Designing a minibinder against a bacterial SRPBCC protein

The target is a bacterial SRPBCC domain-containing protein, or possibly one domain of it.

Target sequence: MTERSFTTTNVVDQTPMEVFDAVNNVRGWWSTDIDGPTDVAGAEFSYHYQDIHRHRFKIVEFVPGETVEWLCVEGYFNFTADPQERTDTRIRFDISPEGEGTRLRFTHVGLTRHHECYDVCANAWGGYVGSSLKTLIATGSGDRNNEVRNAEALQQRH

Its binding site spans helices, strands and loops, mixing aromatic and aliphatic surfaces with polar and charged groups. The binder is a helical protein of 89 residues.

Starting binder: QKLGVKLSELSPEEKERFKRYLEFLFFEQPPSIREELLREYGLSIEEIVSSDDDEEVDEKLQKLYEKASKSPEFRKIMESILRYYRRLR

Structure prediction before any mutation:
Amino acid sequence: MTERSFTTTNVVDQTPMEVFDAVNNVRGWWSTDIDGPTDVAGAEFSYHYQDIHRHRFKIVEFVPGETVEWLCVEGYFNFTADPQERTDTRIRFDISPEGEGTRLRFTHVGLTRHHECYDVCANAWGGYVGSSLKTLIATGSGDRNNEVRNAEALQQRH
Amino acid sequence: QKLGVKLSELSPEEKERFKRYLEFLFFEQPPSIREELLREYGLSIEEIVSSDDDEEVDEKLQKLYEKASKSPEFRKIMESILRYYRRLR
């Protein structure tokens, strides 16, 4: 039986272009600790979280108000048997009108329950996309990570 | 009821990956969610990852799982922990 890719959907009151702009403001909903452009077709940007994982993405689809897709050109985890198992998967945002609002569908294409990292990724995306990004769209302010808050979290591990 | 987690049956590498998985699961979250998880459950998780006693680990996970029964989001996290453990085995 074919395993399906992780997906989650938000419905918001804002317009497709407002949603598109918020999606591309990746530092506003995911982390301020991102290197590279996040809103330019063909650009590459990277994200890391402590020494646990790091990822580099290329924006391979960029259709204003409709679609954003990132190719994971390198995906590293320090806890999986294959540390590169997320490499070549894709992050896809599909934006469409729904009534007087907008539907935003997030899909991590190729991330299935066969992957060792599926649950942690699904859980993290649920938080970042399902909560932080939705809040960014609705209010202009997301719940993103930053260096100070990450450092505080690391200190609490002790 | 016992959850059946026995860290002593994992290789040192598998045990280290289990610890890293737990750390990722609780720390790779939006800050407000992470802070809530750390406030409610962070100390218990640290005690679990530092223990060498299988029976103690299983009992601590049971108590954490029972606490999580009132939060659908945290229950999903606990189920993820158990699924990952089983993949290591």

The structures and binding effects that follow may be believable, but all are computed and none is measured. Each trial alters the current lead, initially the starting binder. Substituted residues always belong to the binder, and the partners they touch belong to the target.

What comes of proline in place of Leu38 and lysine in place of Glu46? Leu38 has no steady partner, and Glu46 only grazes Arg157.

Prediction: Predicted affinity holds level, and the current lead stays. Pro38 makes no lasting contact and Lys46 merely brushes the target, so both are probably too peripheral to matter here.

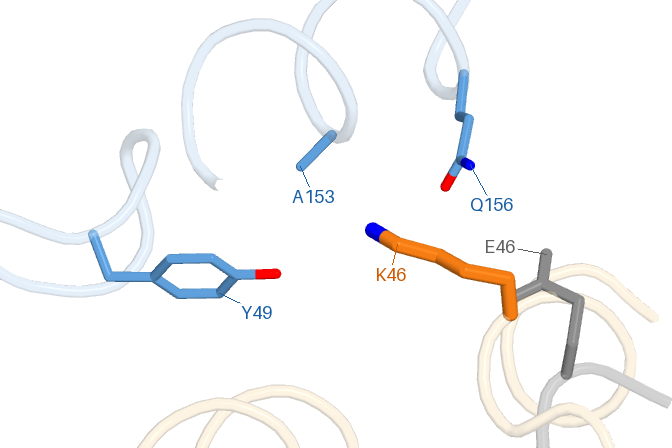
Lysine (orange) in place of Glu46 (gray, overlaid on the new pose), with target Tyr49, Ala153 and Gln156 in blue. Only one of the repeated predictions is pictured each time, with dashes for its possible hydrogen bonds; the text follows the consensus of the predictions, so the two can differ.

What about histidine in place of Glu28 and leucine in place of Gln29? Glu28, in helix 1, hydrogen-bonds to Tyr47, His53 and Tyr128, while the backbone of loop residue Gln29 bonds to Tyr128.

Prediction: Predicted affinity falls. Leu29 keeps the backbone bond, but His28 bonds only to His53, suggesting that glutamate serves this polar cluster better.

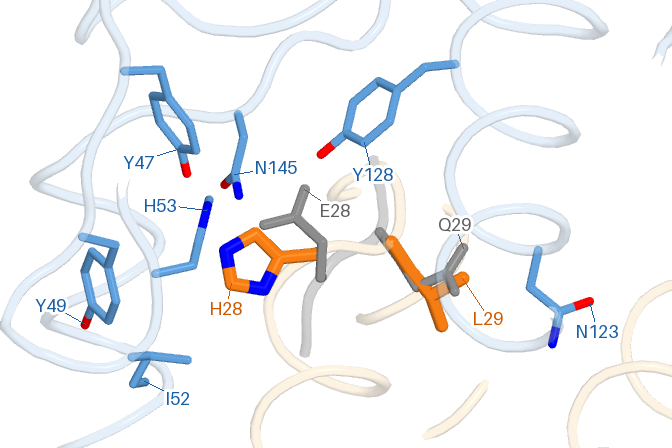
Histidine in place of Glu28 and leucine in place of Gln29, with target Tyr47, His53 and Tyr128.

How does the binder respond to methionine in place of Glu35 and arginine in place of Leu88? Glu35, in helix 2, forms a salt bridge with Arg149, and Leu88 skims Glu116.

Prediction: Predicted affinity hardly moves, and neither substitution is kept. Neither new side chain finds a steady partner, so the bridge seems dispensable.

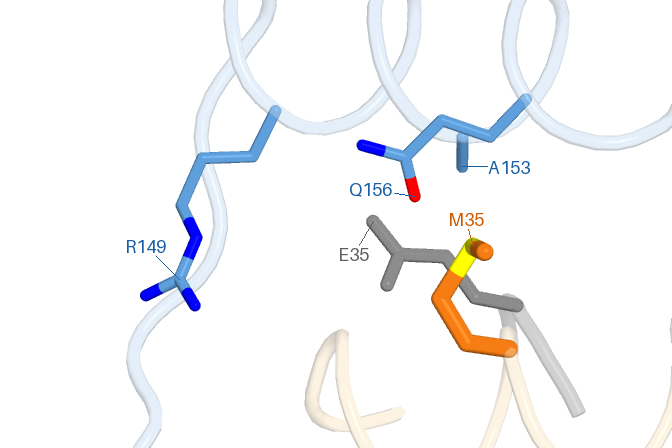
Methionine in place of Glu35, with target Arg149.

What happens with phenylalanine in place of Tyr21 and tyrosine in place of Phe27, both in helix 1? Tyr21 rests against Phe79 and Val120. Phe27 meets Tyr49, Ala153 and Arg157.

Prediction: Predicted affinity rises, making this the current lead. Phe21 keeps the same partners, while Tyr27 loses Tyr49, and binder Ser80 gains a hydrogen bond to Asp119. Phenylalanine may suit its nonpolar neighbours better, though neither substitution can be credited alone.

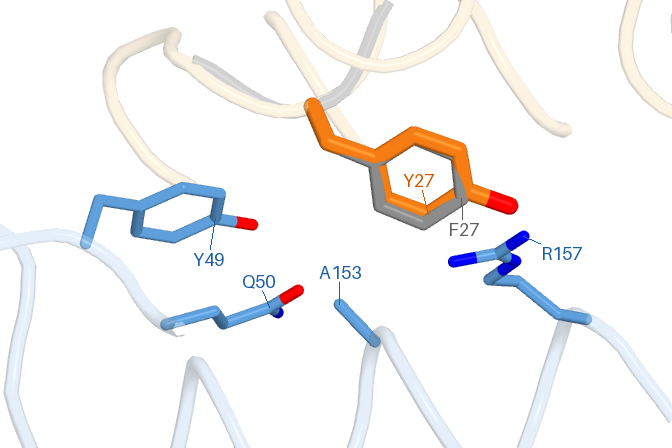
Tyrosine in place of Phe27, with target Tyr49, Ala153 and Arg157.

Where do arginine in place of Glu28 and tyrosine in place of Arg34 take us? Glu28 faces the cluster around target His53. Arg34, in helix 2, hydrogen-bonds to Asn145, Asn150 and the Arg149 backbone.

Prediction: Predicted affinity falls sharply. Arg28 bonds only to Tyr47, and Tyr34 just lies against Ala153. Both the reversed charge and the lost hydrogen bonds could contribute.

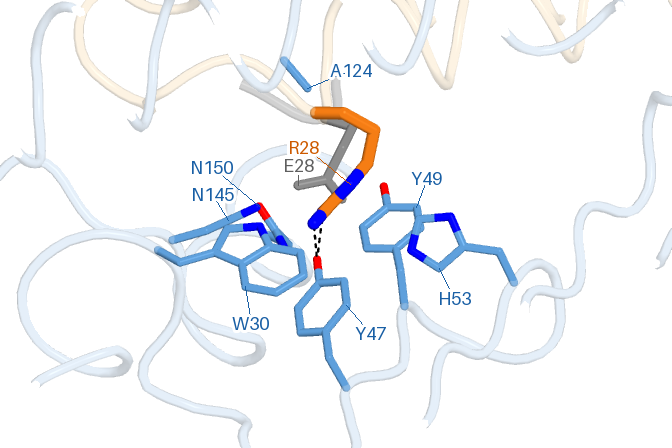
Arginine in place of Glu28, with target Tyr47 and His53.

And lysine in place of Arg34, with phenylalanine in place of Tyr84? Arg34 has the bonds just described, while Tyr84, in helix 5, bonds to Glu116 and the Phe79 backbone.

Prediction: With predicted affinity about the same, the current lead stands. Lys34 still bonds to both asparagines, and Phe84 still leans on Phe79, which apparently suffices without the hydroxyl.

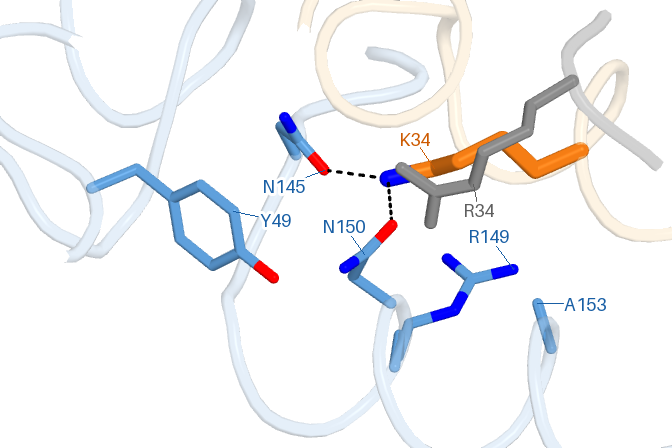
Lysine in place of Arg34, with target Asn145 and Asn150.

What follows from glutamate in place of Arg17 and lysine in place of Glu23, both in helix 1? Arg17 touches Phe79 and Ala81 and pairs with Glu116. Glu23 has no steady partner.

Prediction: A large fall in predicted affinity follows. Lys23 reaches Gln50 and Ile52, but Glu17 scarcely meets Phe79. Trading a salt bridge for like charges near target Glu116 is the likelier cause.

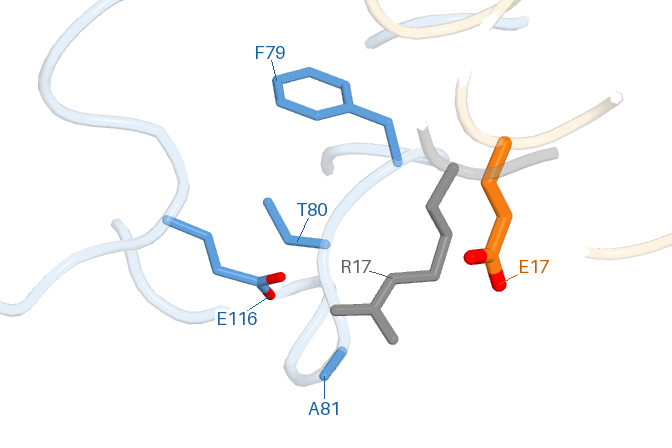
Glutamate in place of Arg17, with target Phe79 and Glu116.

How do tyrosine in place of Gln29 and glutamine in place of Arg87 fare? The Gln29 backbone bonds to Tyr128 and Asn145. Arg87, in helix 5, bonds to the His114 backbone and lies against Glu116.

Prediction: Predicted affinity falls steeply. Tyr29 meets Asn123 but loses Asn145, and Gln87 hardly reaches Glu116. A bulky ring in the loop, a looser hold on the acidic patch, or both may be responsible.

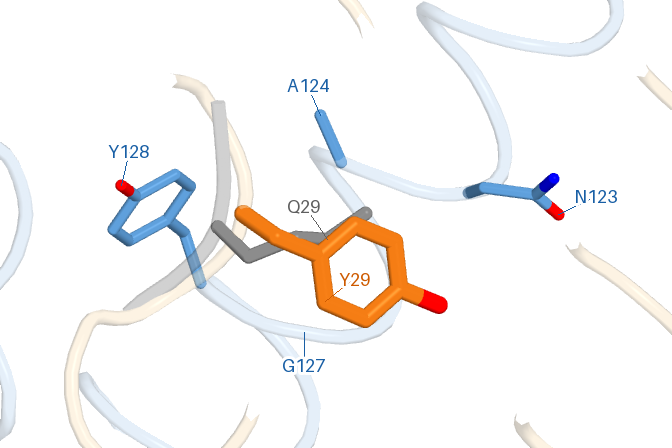
Tyrosine in place of Gln29, with target Asn123 and Tyr128.

What would you expect from phenylalanine in place of Arg17 and tryptophan in place of Phe21? Both old residues touch Phe79, and Arg17 also bridges to Glu116.

Prediction: This pair makes predicted affinity fall a long way. Both rings contact Phe79, but the bridge disappears, as does binder Tyr84's bond to Glu116. Aromatic bulk seems a poor replacement for those polar contacts.

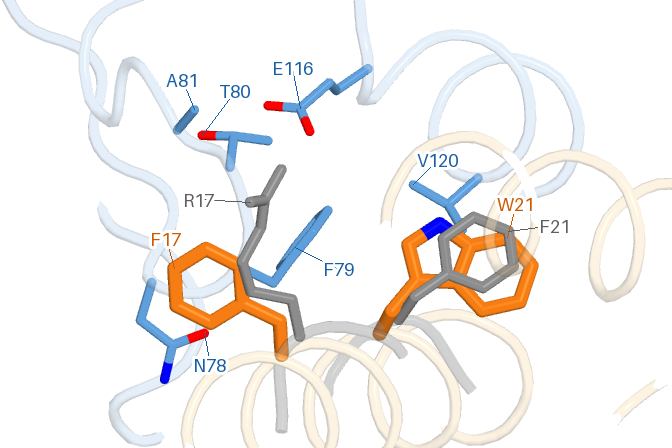
Phenylalanine in place of Arg17 and tryptophan in place of Phe21, with target Phe79, Glu116 and Val120.

What of lysine in place of Pro30 and histidine in place of Arg87? Loop residue Pro30 sits against Gly127, Tyr128 and Asp143, while Arg87 contacts His114 and Glu116.

Prediction: Predicted affinity rises, and both substitutions enter the current lead. Lys30 retains proline's partners and adds a salt bridge to Asp143, while His87 hydrogen-bonds to Glu116. Either new link to a target carboxylate could explain the gain.

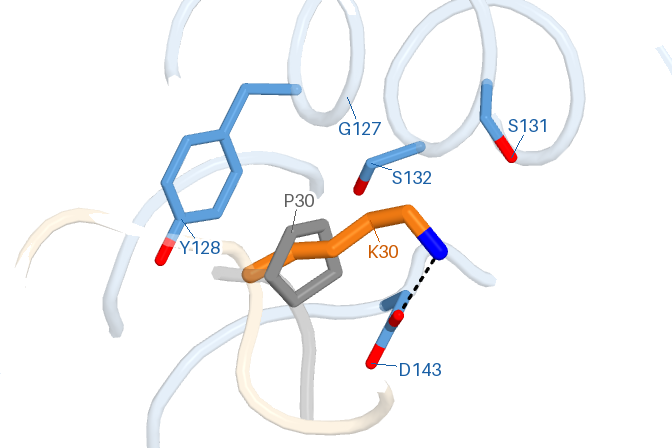
Lysine in place of Pro30, with target Tyr128 and Asp143.

What is the effect of methionine in place of Gln29 and phenylalanine in place of Ile77? Gln29 now touches Asn123 and Tyr128, and Ile77, in helix 5, grazes Asn123.

Prediction: The fall in predicted affinity is large. The binder's new phenylalanine settles against Asn123, but Met29 keeps only its backbone bond to Tyr128. Glutamine's polar amide may matter, though no trial isolates it.

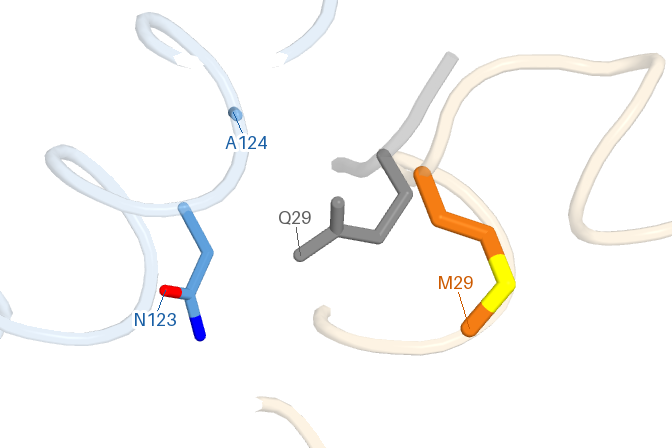
Methionine in place of Gln29, with target Asn123 and Ala124.

How about methionine in place of Leu25 and tyrosine in place of Glu73? Leu25, in helix 1, nestles against Val120 and Asn123. Glu73, in helix 5, has no regular partner.

Prediction: Here predicted affinity falls. Met25 keeps both partners and Tyr73 brushes Gly127, so their contacts offer no clear explanation.

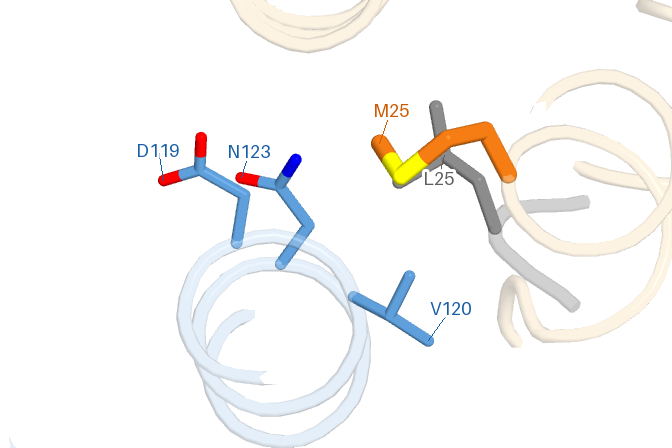
Methionine in place of Leu25, with target Val120 and Asn123.

What do valine in place of Tyr27 and methionine in place of Glu28 bring? Tyr27 now lies against Tyr49 and Ile52, and Glu28 hydrogen-bonds to His53 and His55.

Prediction: They bring a fall in predicted affinity. Val27 reaches only Tyr49, while Met28 touches His53, Phe77 and Val120 without hydrogen bonds. That packing probably cannot make up for the missing carboxylate and ring.

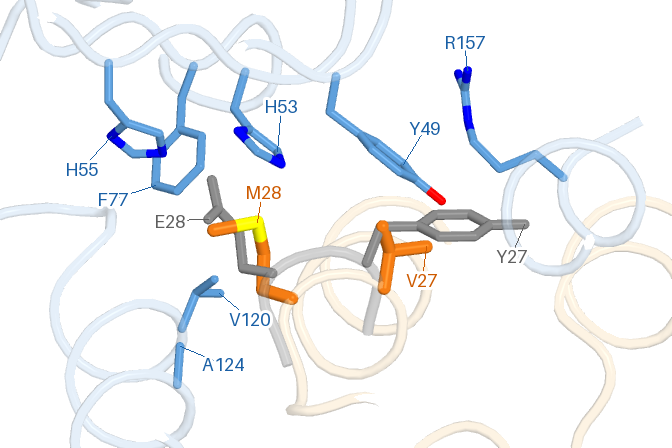
Valine in place of Tyr27 and methionine in place of Glu28, with target Tyr49, His53 and His55.

Suppose we put isoleucine in place of Leu25 and lysine in place of Tyr84: what then? Leu25 touches Val120 and Asn123. Tyr84 rests on Phe79 and bonds to its backbone.

Prediction: Predicted affinity falls heavily. Lys84 keeps the bond and gains a salt bridge to Glu116 but loses the packing, while Ile25 loses Asn123. Since phenylalanine is tolerated at binder position 84, the ring may be what counts, although branched isoleucine could also fit poorly in the helix.

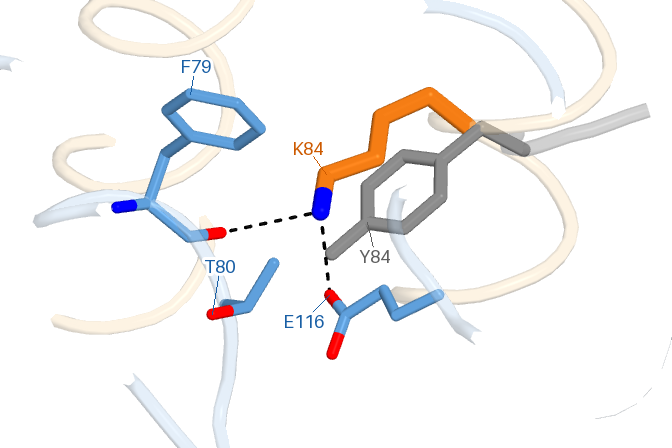
Lysine in place of Tyr84, with target Phe79 and Glu116.

What results from lysine in place of Glu23 and alanine in place of Phe24? Glu23 touches Ile52, while Phe24, in helix 1, spreads across Ile52, His53, Phe77, Asn78, Phe79 and Val120.

Prediction: Predicted affinity rises, and this becomes the current lead. Lys23 stays on Ile52, Ala24 keeps Phe77 and Phe79, and binder Glu28 now reaches Phe77. The contacts do not readily explain the gain; perhaps alanine relieves crowding, or lysine's charge helps.

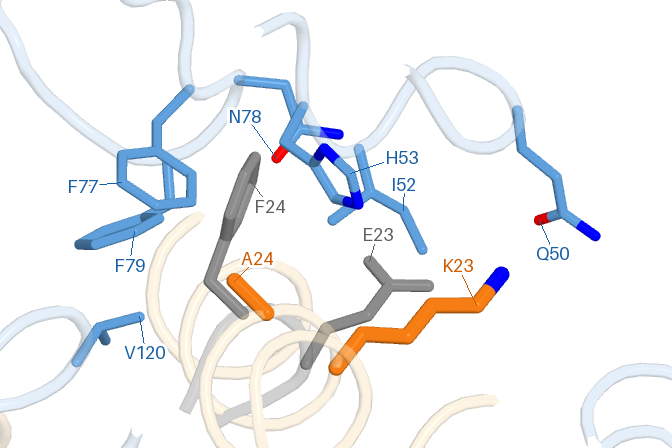
Lysine in place of Glu23 and alanine in place of Phe24, with target Ile52, Phe77 and Phe79.

In helix 3, what comes of phenylalanine in place of Glu46 and glutamine in place of Glu47? Glu46 now contacts Leu154, and Glu47 bridges to Arg157.

Prediction: Predicted affinity falls in this trial. Phe46 only skims Arg157 and Gln47 has no steady partner, so the lost bridge and packing plausibly matter.

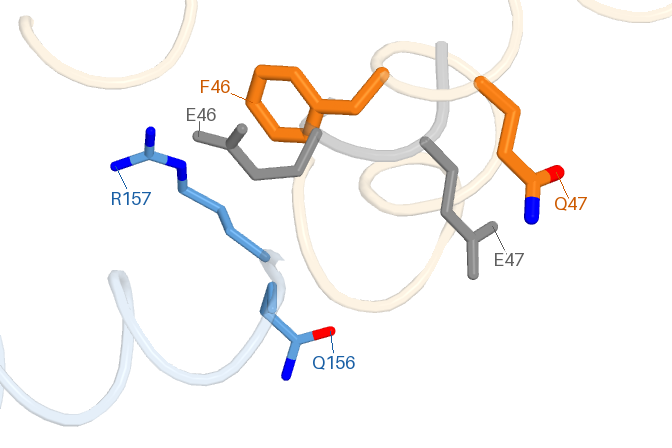
Phenylalanine in place of Glu46 and glutamine in place of Glu47, old binder overlaid on the new pose, with target Gln156 and Arg157.

What happens with histidine in place of Tyr27 and alanine in place of Ser80? Tyr27 touches Tyr49 and Ile52. Ser80, in helix 5, meets Asp119 and hydrogen-bonds to Asn123.

Prediction: Predicted affinity is essentially unchanged, and the current lead remains. His27 adds a hydrogen bond to Tyr49 while Ala80 loses the one to Asn123, so the effects may be small or may cancel.

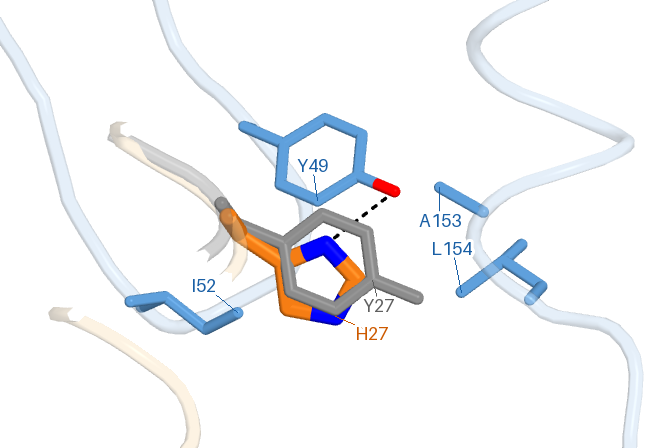
Histidine in place of Tyr27, with target Tyr49 and Ile52.

The best design overall carries Phe21, Lys23, Ala24, Tyr27, Lys30 and His87. Its modelled interface is confident, and its predicted affinity is far above the starting binder's.

Final binder: QKLGVKLSELSPEEKERFKRFLKALFYEQKPSIREELLREYGLSIEEIVSSDDDEEVDEKLQKLYEKASKSPEFRKIMESILRYYRHLR

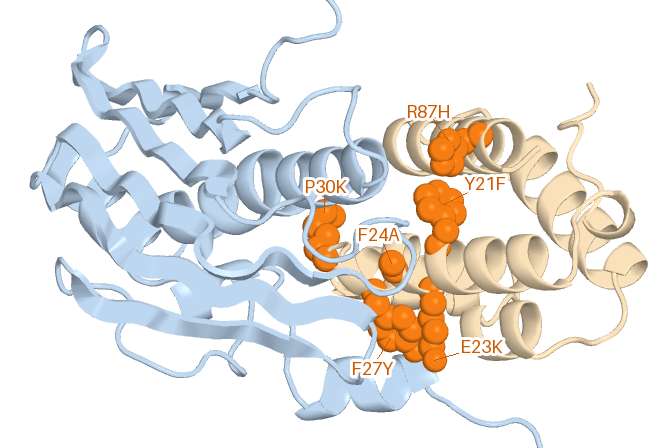
The final complex, with the target pale blue, the binder pale orange and the substituted side chains as orange spheres.

What, then, does this target want? Because substitutions come in pairs, each preference is an inference. The predictions favor an interface carried by helix 1 and the following loop, supported by helices 2, 3 and 5. Around target Phe79 and Val120, they favor nonpolar binder surfaces: Phe21, a small Ala24, Leu25 and a ring at position 84. A ring at binder position 27 suits target Tyr49 and Ile52.

They also favor matched polar groups, with binder Arg17 and His87 meeting target Glu116, binder Glu28 meeting target His53 and His55, and binder Lys30 and Glu47 meeting target Asp143 and Arg157, respectively. Arginine or lysine at binder position 34 serves the target's asparagines. They disfavor removing or reversing the charges of binder Arg17 and Glu28, replacing binder Gln29 with a hydrophobic or aromatic side chain, and trading well-placed polar contacts for bulk.